The target was an acetyltransferase (GNAT) domain-containing protein from Bacillaceae, with the sequence: MSSWEKDGFTLSTEKEYLDSNVIHHFLSVESYWAKGISREKVKKSIEKSSICFGMYEGNPAKGEAKQIGFVRAVTDFVRFAWIMDVFVLPEYRGRGLSKWMMETMIGDSELKEVRKMMLCTYDAHGLYEQYGFQTLDDPEIFMERKV

The starting design was a 93-residue minibinder: SMTIPEMTSELLRLQRLIAFGQATKEDRRRAIRLMRSLRRARAELTGDDDYPPGAYAPLDPDAELVEAIYQVLSDFGKEAEARRIIDEAAAAQ

The two are predicted to dock like this:
């Protein structure tokens, strides 16, 4: 478990601190990519993710904290990481918190050793480009299977 | 170079095409490019580049893209028009 603090906010990789109500509500109701997702699928995705970061107003280790952000990664911590379900709640945006979350995640002692990180986004390229993400140089070498 | 009103008007047009299943591949790419441009324009106007993140592989690409367009357009006062497009497309199914 790792933890970071900044300006009254906490980031933590402890899965037991995650607030499933906050995560499910955002993904199912507010996200454009996971509308209608069930609580059971959210729980499974968290359980099967190699690492999750929760962002909190306050400190969850000290008692009362409100979860206000999230990111999860599926990775072997060596060659590849897929970054998913990244959010900061709307009322907490515009404060540099998404940037702090990205800085912290890419600098994590285990994740920083990963050779490639990937994500999909329709509209947040401006954030991710600040942290070295770019559109694919050779998209034709990537293949997908739709089921 | 398009102005913000031109970009939002074009994005509404593309949102309708996507929502009604009439968008080409190029229409989808153009919508994504306009969303990137509008997000950048908002950041320049507000001085705020702490952009709301959104990341995942899409399950229903057209419905998800239509919703992403709505969320971008909401930053520019076009949420009522974008919502009407979504509602009209849903009613037509």
């Amino acid at each position: 478990m790792s933890s970071w603090e900044k300006d009254g906010f906490t980031l933590s990789t402890e899965k037991e601190y995650l607030d499933s109500n906050v995560i499910h509500h955002f993904l199912s109701v507010e996200s454009y990519w996971a509308k209608g997702i069930s609580r059971e699928k959210v729980k499974k995705s968290i359980e099967k993710s190699s690492i999750c970061f929760g962002m909190y107003e306050g400190n969850p280790a000290k008692g009362e904290a409100k979860q206000i952000g999230f990111v999860r990664a599926v990775t072997d911590f060596v060659r590849f990481a897929w970054i998913m379900d990244v959010f900061v709640l709307p009322e907490y945006r515009g404060r540099g918190l998404s940037k702090w979350m990205m800085e912290t995640m890419i600098g994590d002692s285990e994740l920083k050793e990963v050779r490639k990180m990937m994500l999909c986004t329709y509209d947040a390229h401006g954030l991710y480009e600040q942290y070295g993400f770019q559109t694919l140089d050779d998209p034709e070498i990537f293949m997908e299977r739709k089921v | 170079s398009m102005t913000i009103p031109e970009m939002t008007s074009e994005l509404l047009r593309l949102q309708r095409l996507i929502a009604f299943g009439q968008a080409t591949k190029e229409d989808r790419r153009r919508a994504i490019r306009l969303m990137r441009s509008l997000r950048r324009a908002r950041a320049e106007l507000t001085g705020d580049d702490d952009y709301p993140p959104g990341a995942y592989a899409p399950l229903d690409p057209d419905a998800e893209l239509v919703e992403a367009i709505y969320q971008v357009l909401s930053d520019f006062g076009k949420e009522a028009e974008a919502r009407r497009i979504i509602d009209e497309a849903a009613a037509a199914q």

Binder helices 2 and 3 lay against target Y122 and D123, with helix 3 also reaching target Y32, W33 and K35. The binder loop between these helices ran past the target's R93–K99 segment, its D85–F87 strand and C120. Every structure and every effect on binding described here was computed rather than measured, the effects being judged from how a prediction model rated the interface.

When introduced into the starting design, P58M had no predicted effect on binding. Neither proline nor methionine made a lasting contact with the target from this loop position, and the starting design remained the current lead.

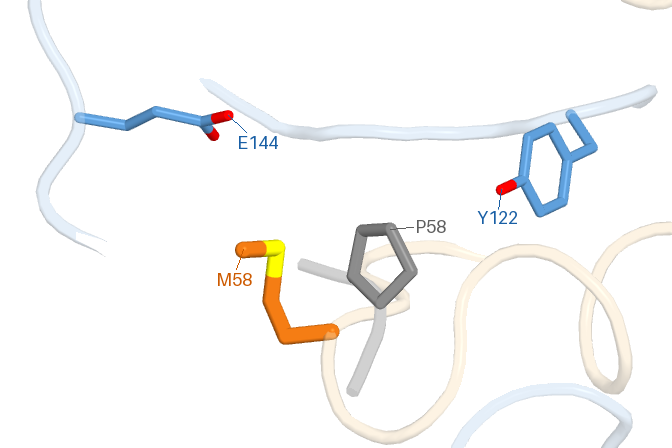
P58M with target Y122 and E144, showing the old side chain in gray, the new one in orange and target residues in blue. Throughout, dashed lines are the polar contacts of just the one model drawn; the text counts only contacts that most of the models share.

V72F on binder helix 3 left modelled binding flat against the current lead. Valine had rested against target D123, whereas the larger phenylalanine only grazed it, and binder R39 lost its packing there. A charged aspartate probably offered little surface for an aromatic ring.

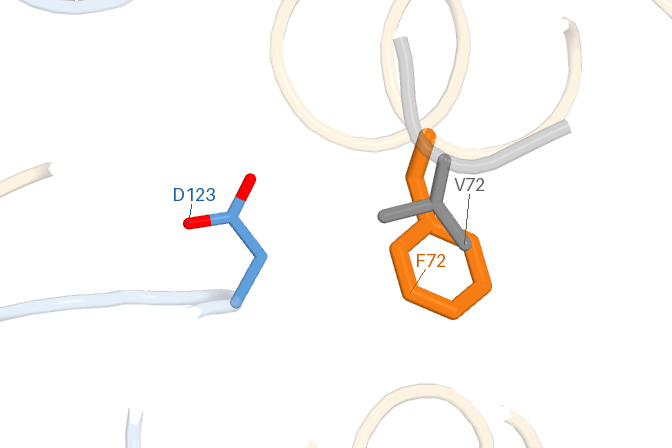
V72F beside target D123.

Q71M was tried next, and binding held steady, per the model. This helix 3 glutamine had hydrogen-bonded to the backbone of target E30, while methionine leaned on target Y32 instead. The exchange of a polar contact for a nonpolar one appeared roughly even.

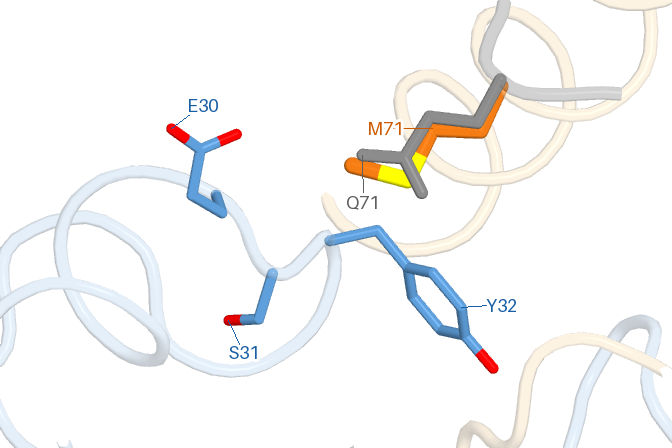
Q71M with target E30, S31 and Y32.

Placed in helix 2, M35R impaired predicted binding. Methionine had lain against target Y122 and D123, but with arginine the binder could not be positioned reliably. The site may have preferred an uncharged side chain, although there were no dependable new contacts to confirm this.

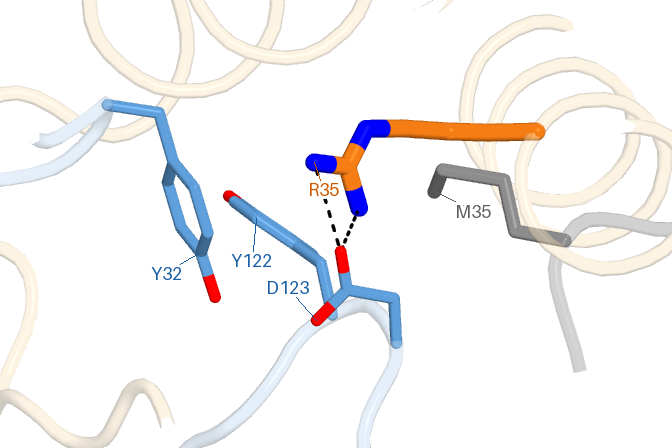
M35R with target Y32, Y122 and D123.

With L65T on helix 3, computed binding was level with the current lead. The shorter threonine kept little of leucine's contact with target Y122, while binder E64 came to rest on that ring, perhaps compensating.

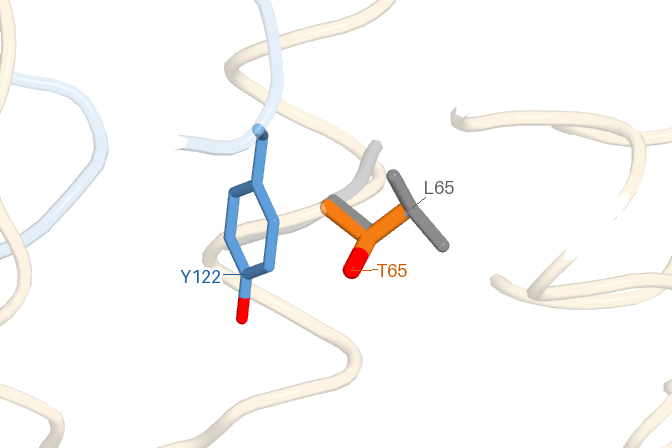
L65T beside target Y122.

The next candidate carried Y51K in the loop, and modelled binding held steady. Tyrosine had covered target L127, whereas lysine merely brushed target R93. Hydrogen bonds from binder D50 to target K99 and from binder G54 to target T121 also disappeared, so the contacts did not explain the tolerance.

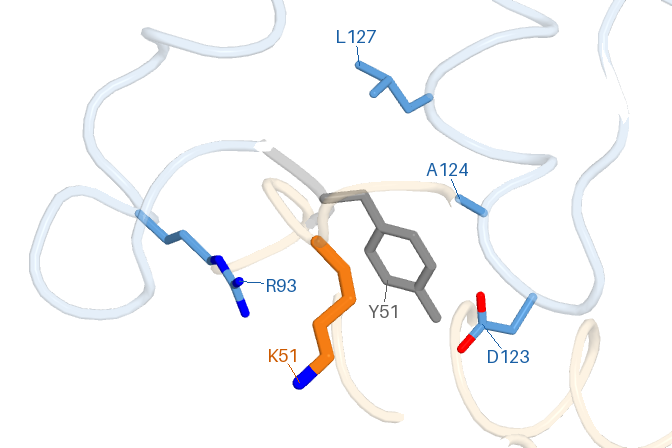
Y51K with target R93, D123, A124 and L127.

Introducing I32V into helix 2 made no appreciable difference to predicted binding. Both side chains met target Y122, suggesting that isoleucine's extra carbon was dispensable. The starting design was still the current lead.

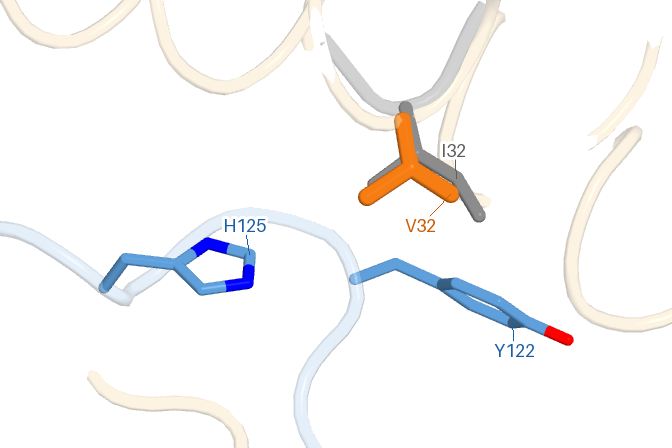
I32V with target Y122 and H125.

A57I on the binder loop raised predicted binding above the current lead. Alanine had made no consistent contact, but isoleucine reached target strand residues W82 and M84, and binder D49 gained packing against target K99. Covering the hydrophobic tryptophan and methionine with a larger aliphatic group was the likely benefit. The mutation was carried forward.

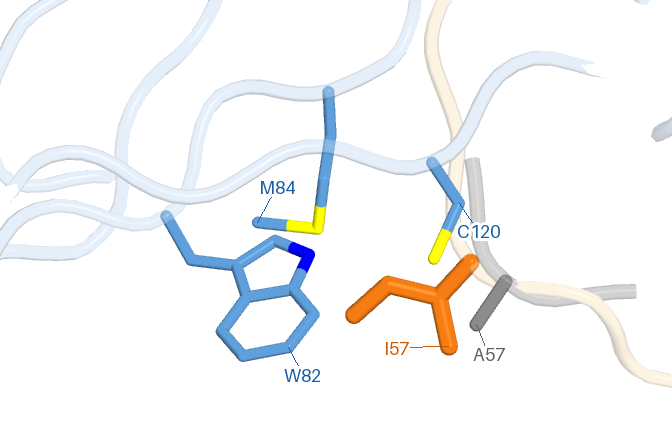
A57I with target W82, M84 and C120.

A55R was tried on this background, and binding dropped sharply, per the model. This loop alanine had formed backbone hydrogen bonds with target D85 and V86 while nestling among target V86, L119 and Y128. The arginine candidate gave no trustworthy bound arrangement, plausibly because a long, charged side chain could not fit a space suited to a methyl group.

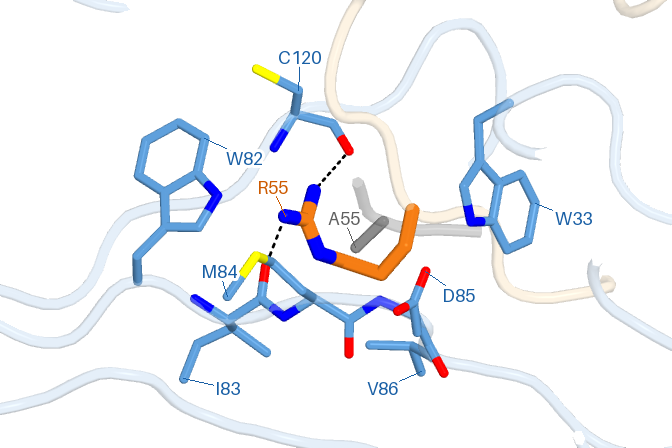
A55R with target W33, W82–V86 and C120.

When made in helix 3, E67D had essentially no effect on computed binding. Aspartate stayed against target Y32 and K35 but lacked glutamate's salt bridge to the lysine, which therefore seemed to contribute little. Glutamate was retained.

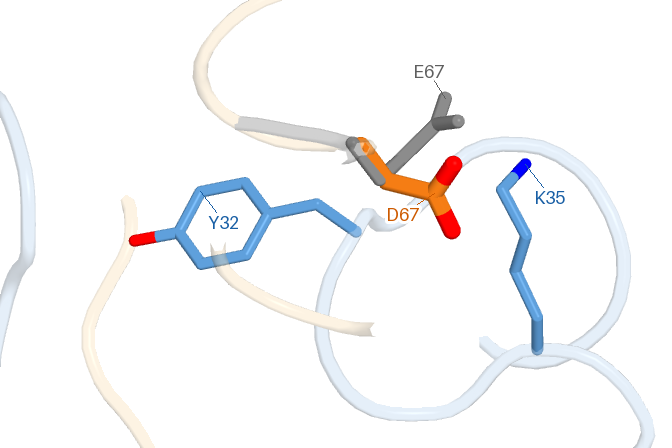
E67D with target Y32 and K35.

L65I on helix 3 moved predicted binding up relative to the current lead. Both isomers contacted target Y122; around that residue, binder E64 gained packing and binder P61 lost a backbone hydrogen bond. These shifts did not clearly explain the gain. Since threonine, also β-branched, had been neutral earlier, isoleucine's shape and hydrophobicity may have mattered together. The current lead became A57I+L65I.

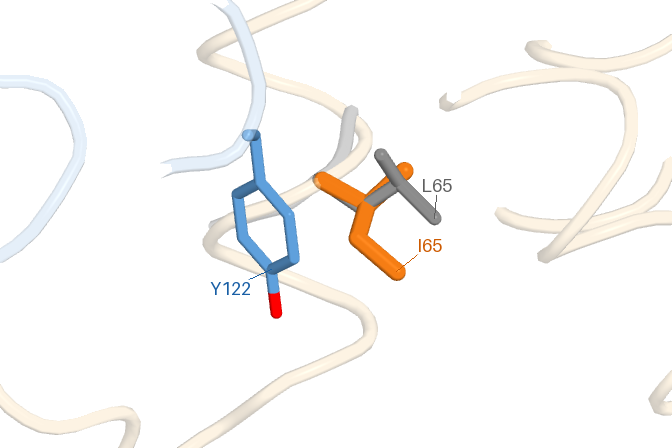
L65I beside target Y122.

The loop mutation D50K was then tried, and modelled binding fell. Aspartate had hydrogen-bonded along the target backbone from G94 to K99, whereas lysine only touched G94. The salt bridge from binder D49 to target K99 was lost as well. Backbone NH groups where a loop enters a helix often cradle an anion, so reversing the charge probably emptied such a site.

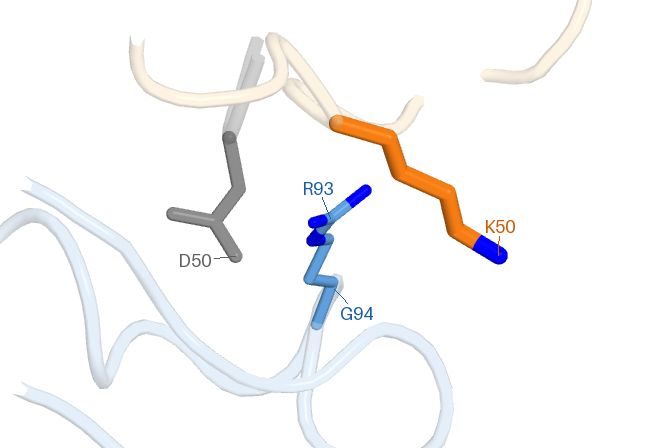
D50K with target R93 and G94, the old binder superimposed on the new pose.

Introduced into the current lead, Y51F left predicted binding much the same and was not kept. Either ring lay against target G126 and L127, implying that the hydroxyl added little at this loop position.

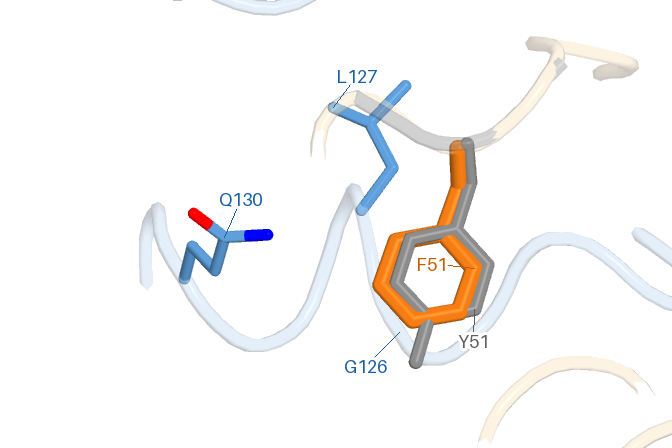
Y51F with target G126, L127 and Q130.

A55Q on the loop brought computed binding down against the current lead. Glutamine contacted target M84 and made a backbone hydrogen bond to target W33, but gave up alanine's backbone pairing with target D85 and V86. Binder Y51 and P53 also lost contact with target L127 and V88, respectively. As with arginine, the side chain was probably too large for the loop to seat as before, even without a charge.

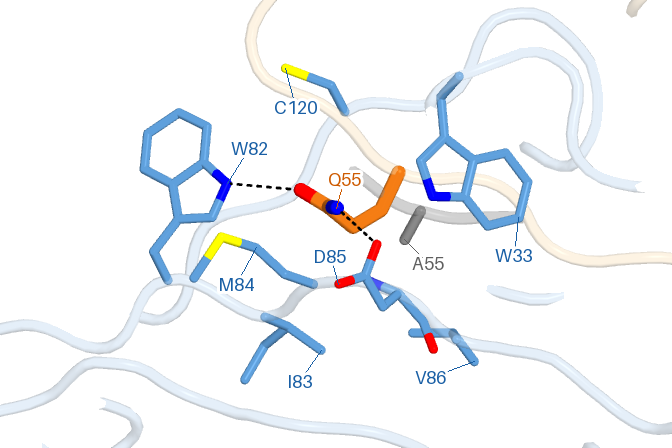
A55Q with target W33, W82–V86 and C120.

With E67W tried in helix 3, binding held steady in the model. Tryptophan contacted target Y32 and K35 as glutamate had, without the salt bridge, and binder E64 drew away from target Y122. Together with E67D, this suggested a permissive position, and the current lead was unchanged.

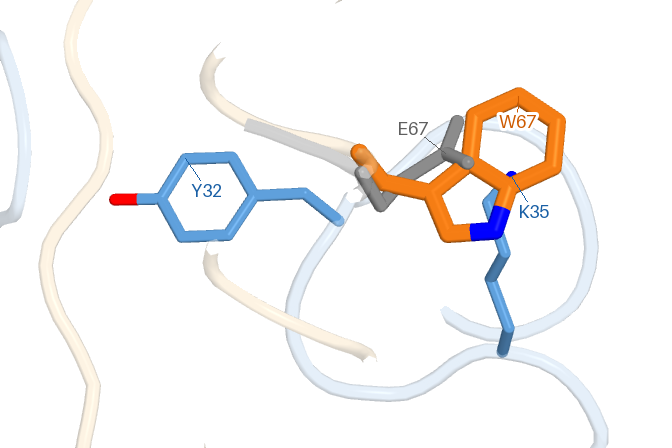
E67W with target Y32 and K35.

When introduced into the loop, Y56G greatly improved predicted binding. Tyrosine had pressed against target Y32, W33, C120 and Y122, and glycine kept only the backbone hydrogen bond with C120. Binder P53 gained a backbone hydrogen bond to target Y128 and binder P58 met target Y122, although binder A55, E64 and Q71 each lost some packing. The tyrosine may have carried a cost that outweighed its contacts. The current lead became Y56G+A57I+L65I.

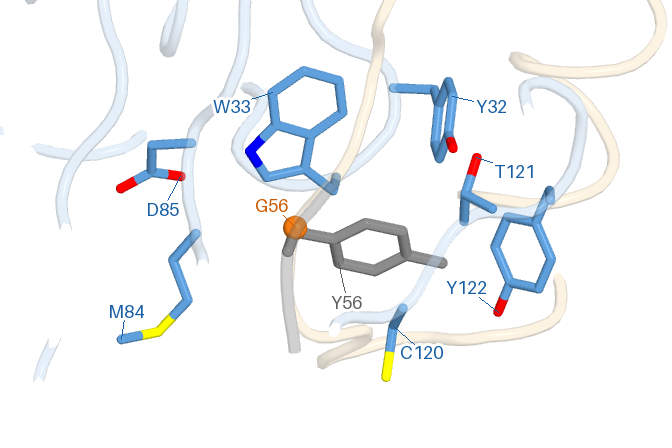
Y56G with target residues including Y32, W33, C120 and Y122.

G56F on that binder left predicted binding flat. Phenylalanine restored ring contacts with target Y32, W33, C120 and Y122, added T121 and kept the backbone bond, while the new contacts of binder P53 and P58 vanished. Because a ring did as well as glycine, neither bulk nor those neighbouring contacts readily explained the earlier gain. A likelier liability was tyrosine's hydroxyl, a group that is costly to bury without a partner. Glycine was retained.

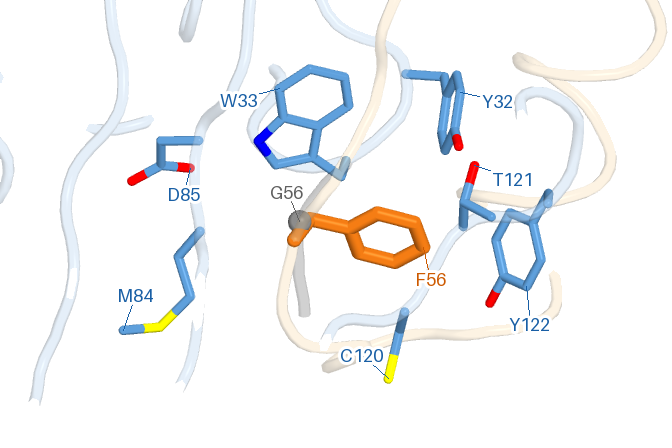
G56F with target residues including Y32, W33 and C120–Y122.

D49E was tried in the loop, and binding dropped, per the model. Aspartate had lain against target K99 and Q130 and formed a salt bridge with the lysine; glutamate preserved only the backbone hydrogen bond to Q130. As the charge was unchanged, the extra methylene probably put the carboxylate out of register.

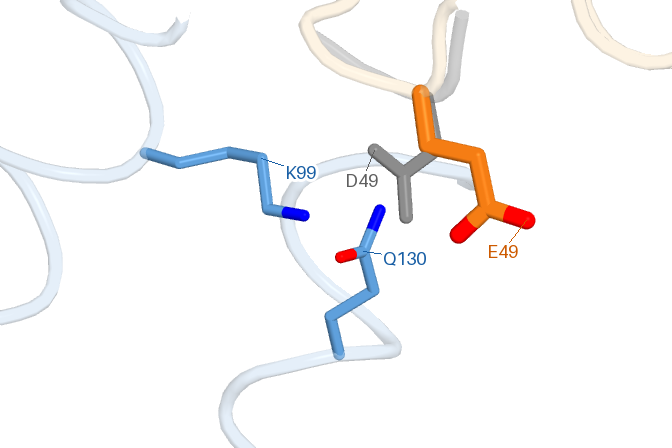
D49E with target K99 and Q130.

Placed in helix 3, E64A improved computed binding and was kept. Glutamate had contacted target Y32 and W33, whereas alanine sat against target Y32 and Y122. Binder P58 moved from target C120 and Y122 onto W33, binder L59 paired with the backbone of that tryptophan, and the backbone of binder G54 hydrogen-bonded to target Y32. Removing a long, charged side chain apparently let the loop settle against these aromatic residues.

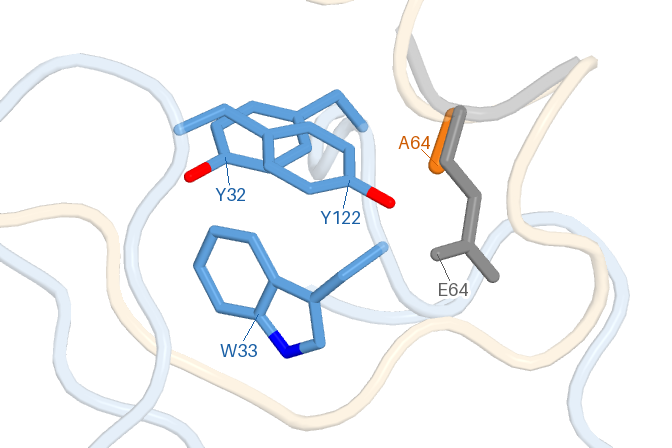
E64A with target Y32, W33 and Y122.

The best candidate in the ranked series was Y56G+A57I+E64A+L65I, which had a confidently modelled interface and was predicted to bind far better than the starting design. Its sequence was: SMTIPEMTSELLRLQRLIAFGQATKEDRRRAIRLMRSLRRARAELTGDDDYPPGAGIPLDPDAAIVEAIYQVLSDFGKEAEARRIIDEAAAAQ

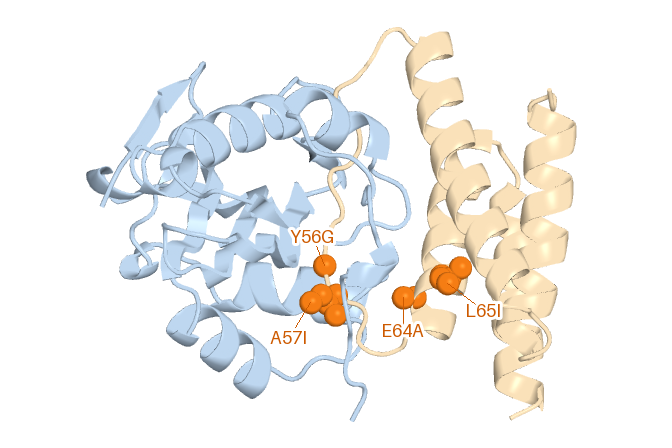
The whole final complex, with the target in pale blue, the binder in pale orange and side chains differing from the start as orange spheres.

Overall, the predictions favored a binder whose loop followed the target backbone closely. They preferred aspartate at binder position 50 for the target's G94–K99 backbone, aspartate at 49 for target K99, alanine at 55 against target D85 and V86, and hydrophobic isoleucine at 57 over target W82 and M84. Binder position 56 paired with target C120 and accepted either glycine or phenylalanine. On the binder helices, nonpolar residues were favored around target Y122: methionine at 35, a small alanine at 64 and isoleucine at 65. Binder positions 32, 51, 58, 67, 71 and 72 tolerated the substitutions tried. The choices to avoid, on these predictions, were a positive charge at 35 or 50, a longer acid at 49, a large side chain at 55, tyrosine at 56 and glutamate at 64.